The starting design was a 125-residue nanobody set against a largely helical patch of ribosomal RNA large subunit methyltransferase H from Bacillota. It met the target mainly through two of its binding loops, CDR2 and CDR3. All the structures and outcomes described here were computed, by predicting each complex and assessing its interface, and none was measured.

The target sequence, which may be one domain of the protein: MKIKLITVGKLKEDYLRKGVDYYIKQLKKSYEVEVIELLDEKTPDTRSSKQEERIKSLEGERILSKVAPEDYVITLEIDGKKLDSEGFRSLMTSSLGDKKSVAFVIGGSLGISREVSKRSDYKLSFSDMTFPHQLMKLILLEQLSKARA

The starting nanobody: QLQLQESGPGLVKPSETLSLTCTVSGGSVGDSQYAWGWIRQPPGKGLEWIGHILYNGYARYNPSLENRVTISVDTSKNQFSLKLSSVTAADTAVYYCARTDVQYLDDDGLNFDYRGQGTLVTVSS

This is the structural model for those sequences.
């Protein structure tokens, strides 16, 4: 199984980069792993809902450019299906065990576009709490590392 | 070297469909790095983005035209195409195909890095 990790923006903190690198190394013991970091749009301090949709749409096109037709797409969304760690492990080992390629998508600070959400085959939520998207990358990789066992 | 070549009829009757093809050489429409777009320049006016398409068939259109526009990609022929339905004299313009790096896409669709020579399409009876 190939895991494609598509994220928007760069990791700004050293501890996040080191943690992410550690878990990617662990995952490569069990999976082919491709990491795709895309450019984010500049987010002005004051913005309208129209500007937010513009930013999400442009970031969404970058995401979609990296999604292949054969990819099973899992988007991280607050309104997605909530799983505990055992549920996530069951998703990866039982429900997705026959998939050749699984793409996880984490949007920028404003979330993902409607078009990316429509492409999603599975919408995943870790919590009703709002986390920074860069921290979500680390959380996802830690959960994937536990699920491969 | 990358080349983009527009082809199609130079004269279209009102209410009919304008149809153009862009043939790509020295590159691939299957390249996920790029969006493949259409722009036009009406007489005496600036450039207007029509829309673009990705290798996987995802297209985005100028909202002012989206009800009349279809863009298609054919990776086997290394081509992409434009259909603009229900044309009027206002659709008379020089039409260009263009390539844009998806990382530099913007709202007005004019941040292309390569453009064809253009082809004049006149809408007249």
């Amino acid at each position: 199984m190939k895991i494609k990790l598509i994220t928007v923006g760069k990791l700004k903190e050293d501890y996040l980069r080191k943690g992410v690198d550690y878990y990617i190394k662990q995952l490569k013991k069990s999976y082919e792993v491709e990491v795709i970091e895309l450019l984010d749009e500049k987010t002005p301090d004051t913005r309208s809902s129209k500007q937010e949709e513009r930013i999400k749409s442009l970031e969404g096109e970058r995401i979609l450019s990296k999604v292949a037709p054969e990819d099973y797409v899992i988007t991280l969304e607050i309104d997605g299906k909530k799983l505990d760690s055992e549920g996530f492990r069951s998703l990866m080992t039982s429900s997705l065990g026959d998939k050749k390629s699984v793409a996880f998508v984490i949007g920028g600070s404003l979330g993902i576009s409607r078009e990316v959400s429509k492409r999603s085959d599975y919408k995943l939520s870790f919590s009703d709490m709002t986390f920074p998207h860069q921290l979500m990358k680390l959380i996802l990789l830690e959960q994937l590392s536990k699920a491969r066992a | 070297q990358l080349q983009l070549q527009e082809s199609g009829p130079g004269l279209v009757k009102p209410s009919e469909t304008l149809s153009l093809t862009c043939t790509v050489s020295g590159g691939s429409v299957g390249d996920s790095q790029y969006a493949w777009g259409w722009i036009r320049q009406p007489p005496g006016k600036g450039l207007e983005w029509i829309g673009h398409i990705l290798y996987n068939g995802y297209a985005r259109y100028n909202p002012s035209l989206e009800n009349r526009v279809t863009i298609s990609v054919d990776t086997s022929k290394n081509q992409f195409s434009l259909k603009l339905s229900s044309v009027t004299a206002a659709d008379t313009a020089v039409y260009y195909c263009a390539r844009t790096d998806v990382q530099y896409l913007d709202d007005d669709g004019l941040n292309f890095d390569y453009r064809g020579q253009g082809t004049l399409v006149t809408v007249s009876s």

Residues are numbered sequentially along each chain, without an antibody numbering scheme. CDR2 lay over the target's Glu61, Leu64 and Ser65 and reached the loop backbone at Val67. CDR3 spanned the target from Leu39, just past a strand, to the helical residues Arg54, Glu61 and Arg62. This design was the first reference, and each variant was made from and compared with the reference of the moment, meaning the best design so far.

The first variant changed His52 to Asn in CDR2, where the histidine made a hydrogen bond to the target's Glu61. For this variant, the interface was predicted to bind about as well as before, and the reference was kept. Asn52 only grazed Glu61, while the binder's Leu54 came to rest against that glutamate. Either the hydrogen bond was worth little, or the new contact made up for it.

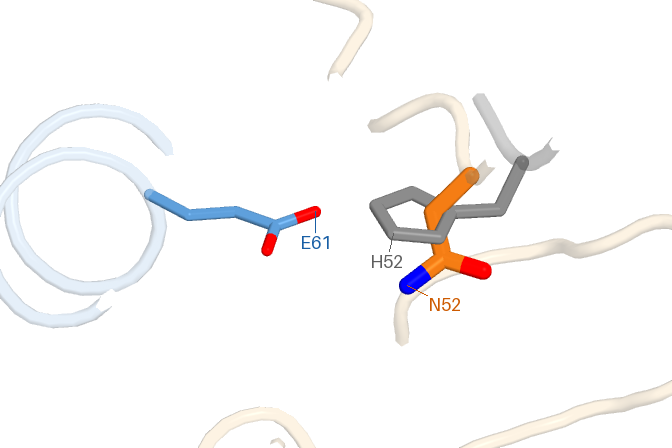
His52 to Asn beside the target's Glu61, with the old side chain in gray, the new one in orange and target residues in blue. Only one of the repeated predictions is pictured each time, with dashes for its possible hydrogen bonds; the discussion ignores those that don't recur across predictions.

Next came Tyr58 to Leu, replacing a CDR2 ring that lay against the target's Glu61, Leu64 and Glu115. The prediction for this substitution was a setback. The complex could not be modelled with confidence, so the new contacts are unknown, but a smaller, branched side chain probably covered that surface less well.

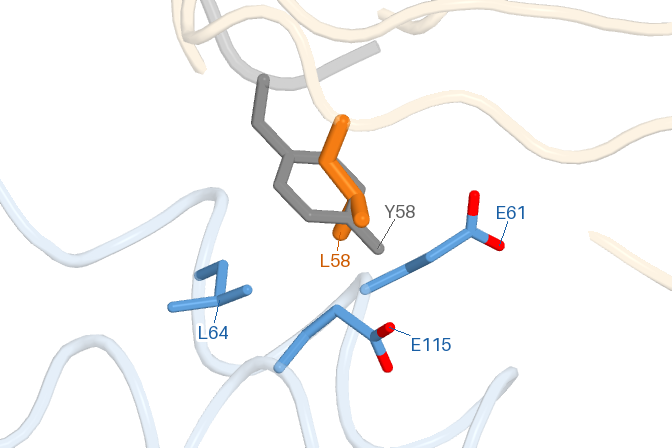
Tyr58 to Leu, with the target's Glu61, Leu64 and Glu115.

One variant paired Ser32 to Gly in CDR1 with Leu54 to Ile in CDR2. The serine had brushed the target's Ser65 and Lys66, and the leucine had rested on Leu64 and Ser65. Once both were introduced, the modelled interaction weakened, and no reliable arrangement emerged. Glycine may have loosened its loop, or isoleucine's branch near the backbone may have fitted poorly, but the two effects could not be separated.

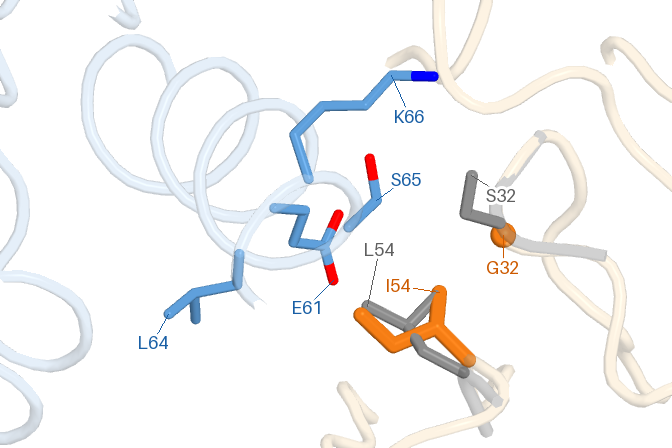
Leu54 to Ile and Ser32 to Gly, with the target's Glu61, Leu64, Ser65 and Lys66.

In CDR3, Asp106 to Phe altered a residue that had only glancing contact with the target's Leu58. This appeared to leave predicted affinity lower. The binder's placement became uncertain, perhaps because this part of the loop could not accommodate a bulky ring, even with a hydrophobic target residue nearby.

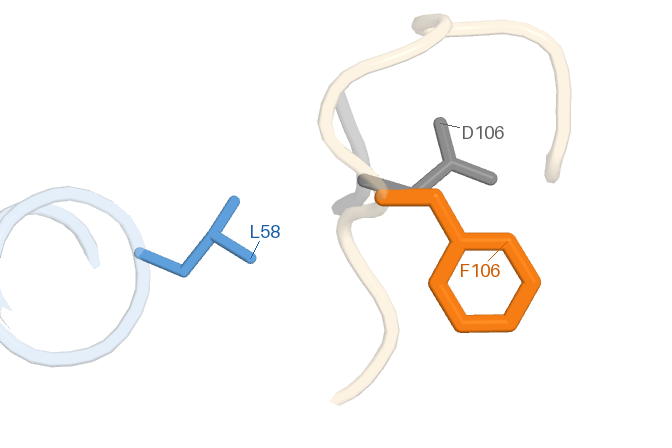
Asp106 to Phe near the target's Leu58.

Gln103 to Arg changed a CDR3 residue that leaned on the target's Leu39 and hydrogen-bonded to its backbone, while its own backbone bonded to the target's Arg62. The variant was predicted to bind worse, and it gave no trustworthy structure. Glutamine's compact amide can both donate and accept hydrogen bonds, which likely suited the exposed backbone better than a long, charged side chain did.

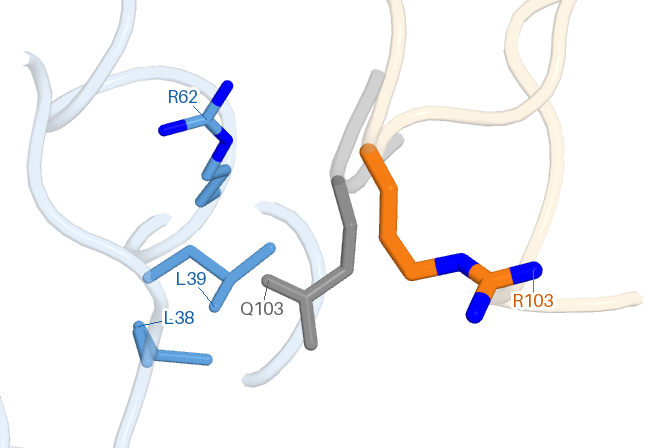
Gln103 to Arg, with the target's Leu38, Leu39 and Arg62.

Back in CDR2, Tyr55 to Thr replaced a residue that hydrogen-bonded to the backbone of the target's Val67. The computed result was a step backward, so the starting design remained the reference. With no dependable model, it was unclear whether the bond mattered or whether the large ring had helped the loop hold its shape.

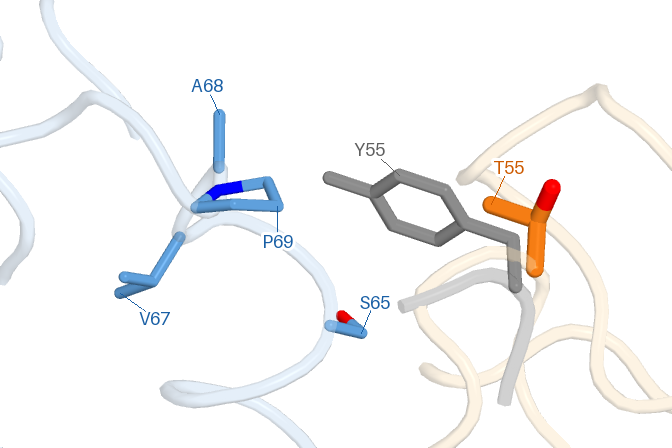
Tyr55 to Thr, with the target's Ser65, Val67, Ala68 and Pro69.

Leu54 to Phe revisited the CDR2 side chain that sat on the target's Leu64 and Ser65. With this substitution in place, the predicted interaction strengthened, and the variant became the reference. Phe54 lay against the target's Glu61 and Ser65, and the effects spread. The binder's Ser32 gained a backbone hydrogen bond to the target's Lys66, and its Gln103 added contact with the target's Leu38 and a bond to the backbone of Glu37. The binder's Tyr55 lost its bond to Val67, which was evidently dispensable here. A flat ring on the helix may have seated the whole nanobody more snugly.

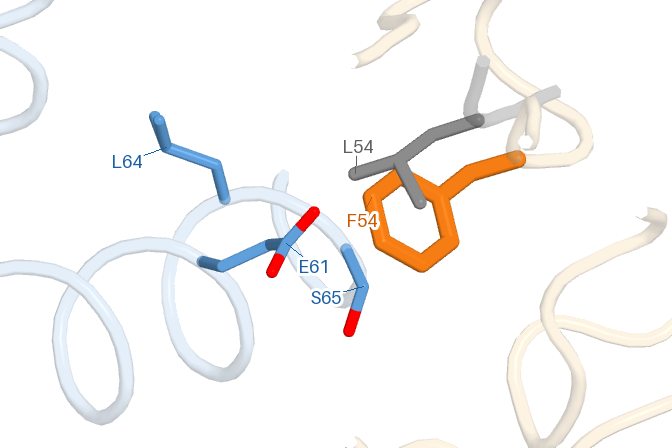
Leu54 to Phe, with the target's Glu61, Leu64 and Ser65.

Phe54 to Tyr was then combined with Leu105 to Tyr in CDR3. In the reference, Phe54 covered the target's Glu61 and Ser65, while Leu105 touched Glu61 and used its backbone to bond to the target's Arg62. For this variant, the interface was expected to bind worse. Yet Tyr54 kept the ring's contacts and added a hydrogen bond to Glu61, Tyr105 lay on the target's Leu58 and Glu61, and the binder's Tyr58 picked up contact with Glu61. Those gains do not explain the result. The missing backbone bond at position 105, or the cost of burying a hydroxyl, might have outweighed them.

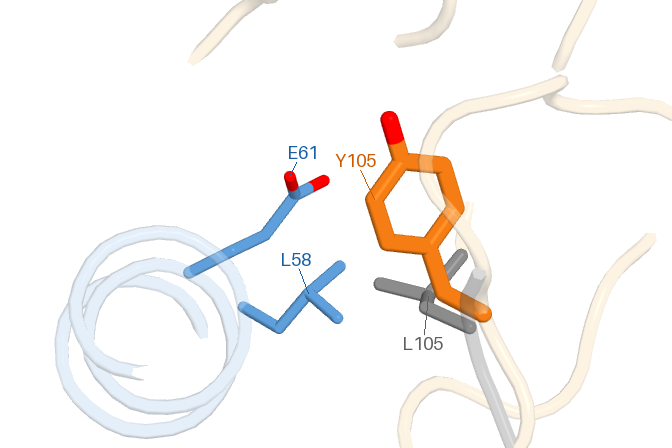
Leu105 to Tyr, with the target's Leu58 and Glu61.

Asn56 to Leu replaced a CDR2 amide that hydrogen-bonded to the target's backbone at Leu64 and Val67. In the calculation this was a setback, with no well-defined complex. Leucine is similar in size to asparagine, but its side chain cannot make hydrogen bonds, so it probably left those backbone groups without a partner.

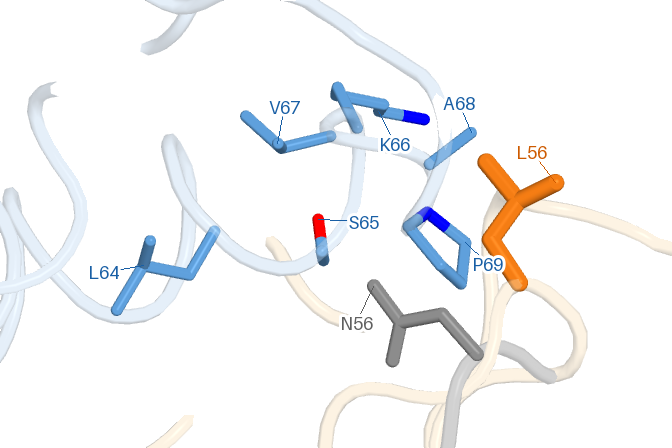
Asn56 to Leu, with the target's stretch from Leu64 to Pro69.

Arg60 to Leu, also in CDR2, changed a side chain that ran along the target's Glu61 and formed a salt bridge with it. Once leucine was introduced, the modelled interaction weakened sharply, and the binder could not be placed reliably. Leucine may have been too short and branched to cover Glu61, offering nothing in exchange for the arginine's contacts.

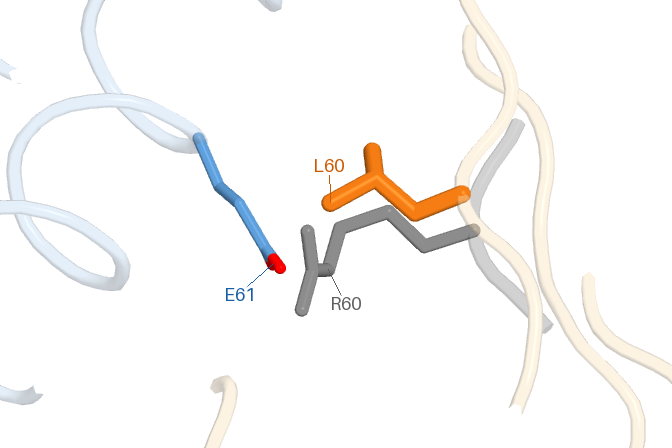
Arg60 to Leu beside the target's Glu61.

Val102 to Tyr enlarged a CDR3 residue that nestled against the target's Arg62 and Ser65 and made a backbone hydrogen bond to Arg62. It seemed to leave computed affinity far lower. No convincing structure resulted, but a position held so close to the helix plausibly had no room for a tyrosine.

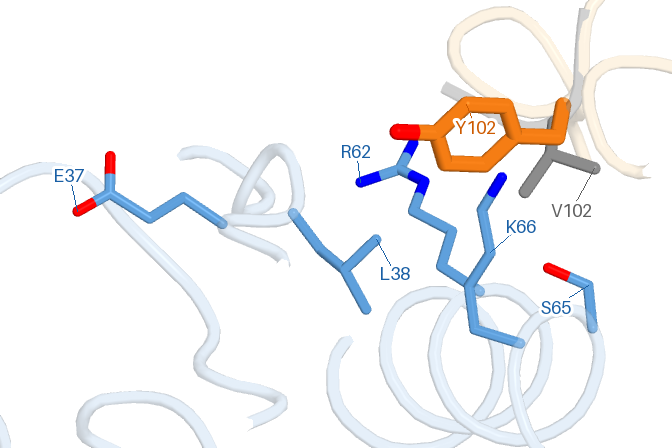
Val102 to Tyr, with the target's Glu37, Leu38, Arg62, Ser65 and Lys66.

Another variant joined Phe54 to Trp with Tyr104 to Trp. The phenylalanine had lain on the target's Glu61 and Ser65, and the CDR3 tyrosine on its Leu39. This pair was predicted to bind far worse, and its geometry was left in doubt. The larger rings may have crowded the interface, though neither substitution was tested alone.

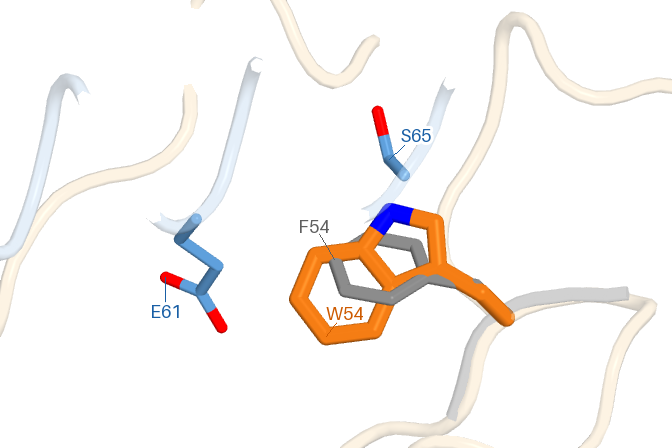
Phe54 to Trp laid onto the reference's pose, with the target's Glu61 and Ser65.

Asn56 to Ile came together with Leu105 to Gln. The asparagine had bonded to the target's backbone at Leu64 and Val67, and the leucine had touched the target's Glu61 and made a backbone bond to Arg62. The prediction amounted to a large setback, again without a credible complex. Losing the amide at position 56 would fit the earlier leucine result there, although Gln105 may have contributed.

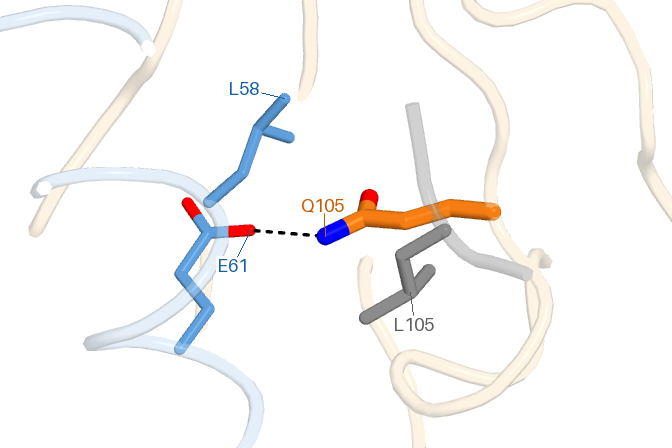
Leu105 to Gln, with the target's Leu58 and Glu61.

Gln103 to Pro altered a residue that by now bonded to the target's backbone at Glu37 and Leu39, rested on Leu38 and Leu39, and held Arg62 through its own backbone. With proline introduced, the computed interaction weakened greatly, and the new contacts could not be established. Proline lacks both the side-chain amide and a backbone NH, and it restricts the loop's shape, so it could have undone several contacts at once.

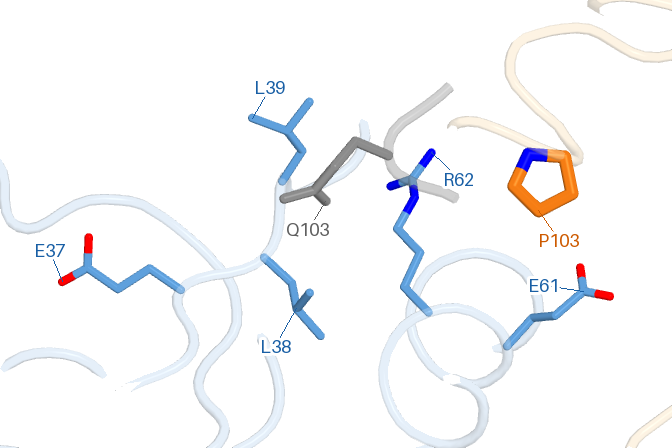
Gln103 to Pro laid onto the reference's pose, with the target's Glu37, Leu38, Leu39, Glu61 and Arg62.

Arg60 to Tyr returned to the arginine that lay along the target's Glu61 and paired with its charge. This left predicted affinity far higher, and the variant, carrying Phe54 and Tyr60, became the reference. Tyr60 lay across both Glu61 and the target's Glu115, while the binder's Leu105 lost its contact with Glu61. The salt bridge was therefore not essential. A broad ring spanning the two glutamates, whose side chains have nonpolar stems, probably supplied coverage that leucine could not.

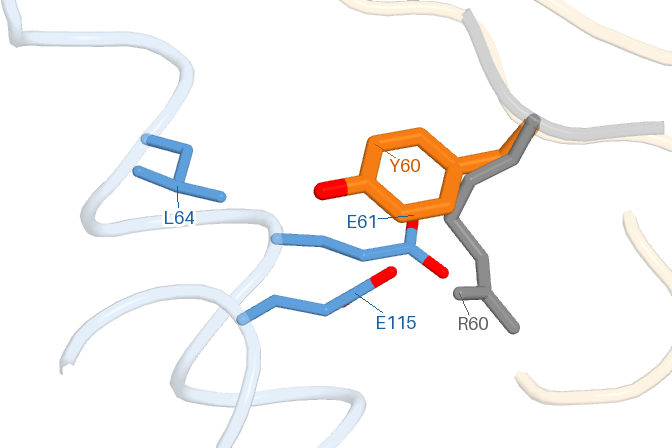
Arg60 to Tyr, with the target's Glu61, Leu64 and Glu115.

Two CDR3 neighbours then changed together, Asp106 to Ser and Asp107 to Leu. The first had skimmed the target's Leu58, and the second had sat against the target's Arg54 in a salt bridge. For this variant, the interface was predicted to bind better, and both substitutions were carried into the reference. Ser106 still made little contact with Leu58, whereas Leu107 pressed against both Arg54 and Leu58. That wider nonpolar contact is a plausible cause, but the serine or the removal of two negative charges could also have helped.

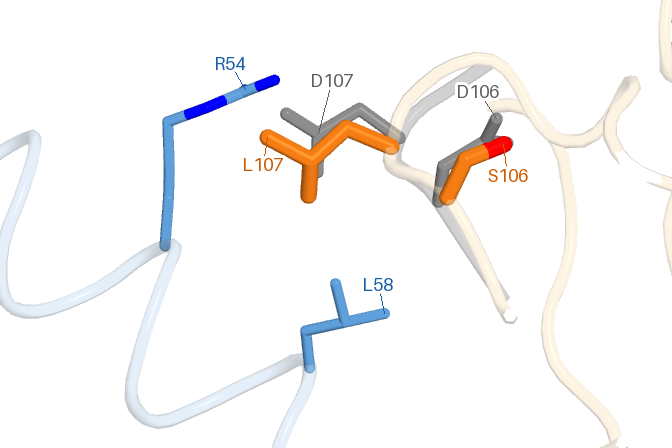
Asp107 to Leu and Asp106 to Ser, with the target's Arg54 and Leu58.

Tyr60 to Phe removed the hydroxyl from a ring that, in this reference, covered the target's Glu61 and Glu115 and hydrogen-bonded to Glu115. The predicted change was about neutral, so tyrosine stayed. Phe60 kept only the contact with Glu61, and the binder's Val102 no longer nestled against the target's Arg62. This suggested that the ring on Glu61 mattered more than the hydroxyl's bond.

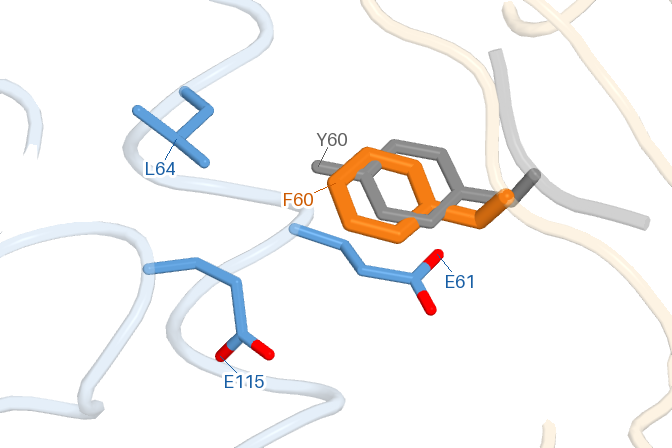
Tyr60 to Phe, with the target's Glu61, Leu64 and Glu115.

The best design overall carried Leu54 to Phe, Arg60 to Tyr, Asp106 to Ser and Asp107 to Leu. It was predicted to bind far better than the start, and its interface was modelled with confidence.

Its sequence: QLQLQESGPGLVKPSETLSLTCTVSGGSVGDSQYAWGWIRQPPGKGLEWIGHIFYNGYAYYNPSLENRVTISVDTSKNQFSLKLSSVTAADTAVYYCARTDVQYLSLDGLNFDYRGQGTLVTVSS

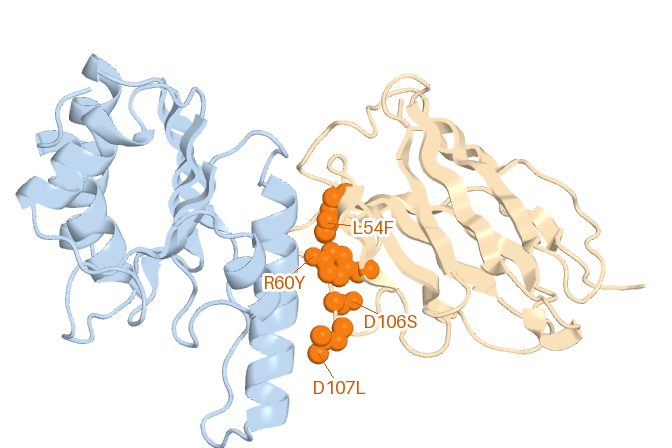
The whole final complex, with the target in pale blue, the binder in pale orange and the side chains that differ from the start as orange spheres.

Against this target, the predictions favored aromatic rings over the helix around Glu61, Leu64 and Ser65: phenylalanine at binder position 54, tyrosine at 58, and tyrosine or phenylalanine at 60. They favored amides where the target exposed its backbone, with the binder's Asn56 facing Leu64 and Val67 and its Gln103 facing Glu37 and Leu39. Elsewhere in the binder they favored keeping Tyr55 and the compact Val102, and pairing Ser106 with a Leu107 that reached the target's Arg54 and Leu58. Position 52 accepted either histidine or asparagine.

The changes to avoid, by the same predictions, were replacing either of those backbone-binding amides, putting leucine at binder position 58 or 60, and adding a large ring at 102 or 106. Isoleucine, tyrosine and tryptophan at 54 also fared poorly, as did the substitutions at 32, 104 and 105, though all of these were tried only in pairs. Neither starting salt bridge had to be kept, and on this charged surface a side chain's fit appeared to count for more than an opposite charge.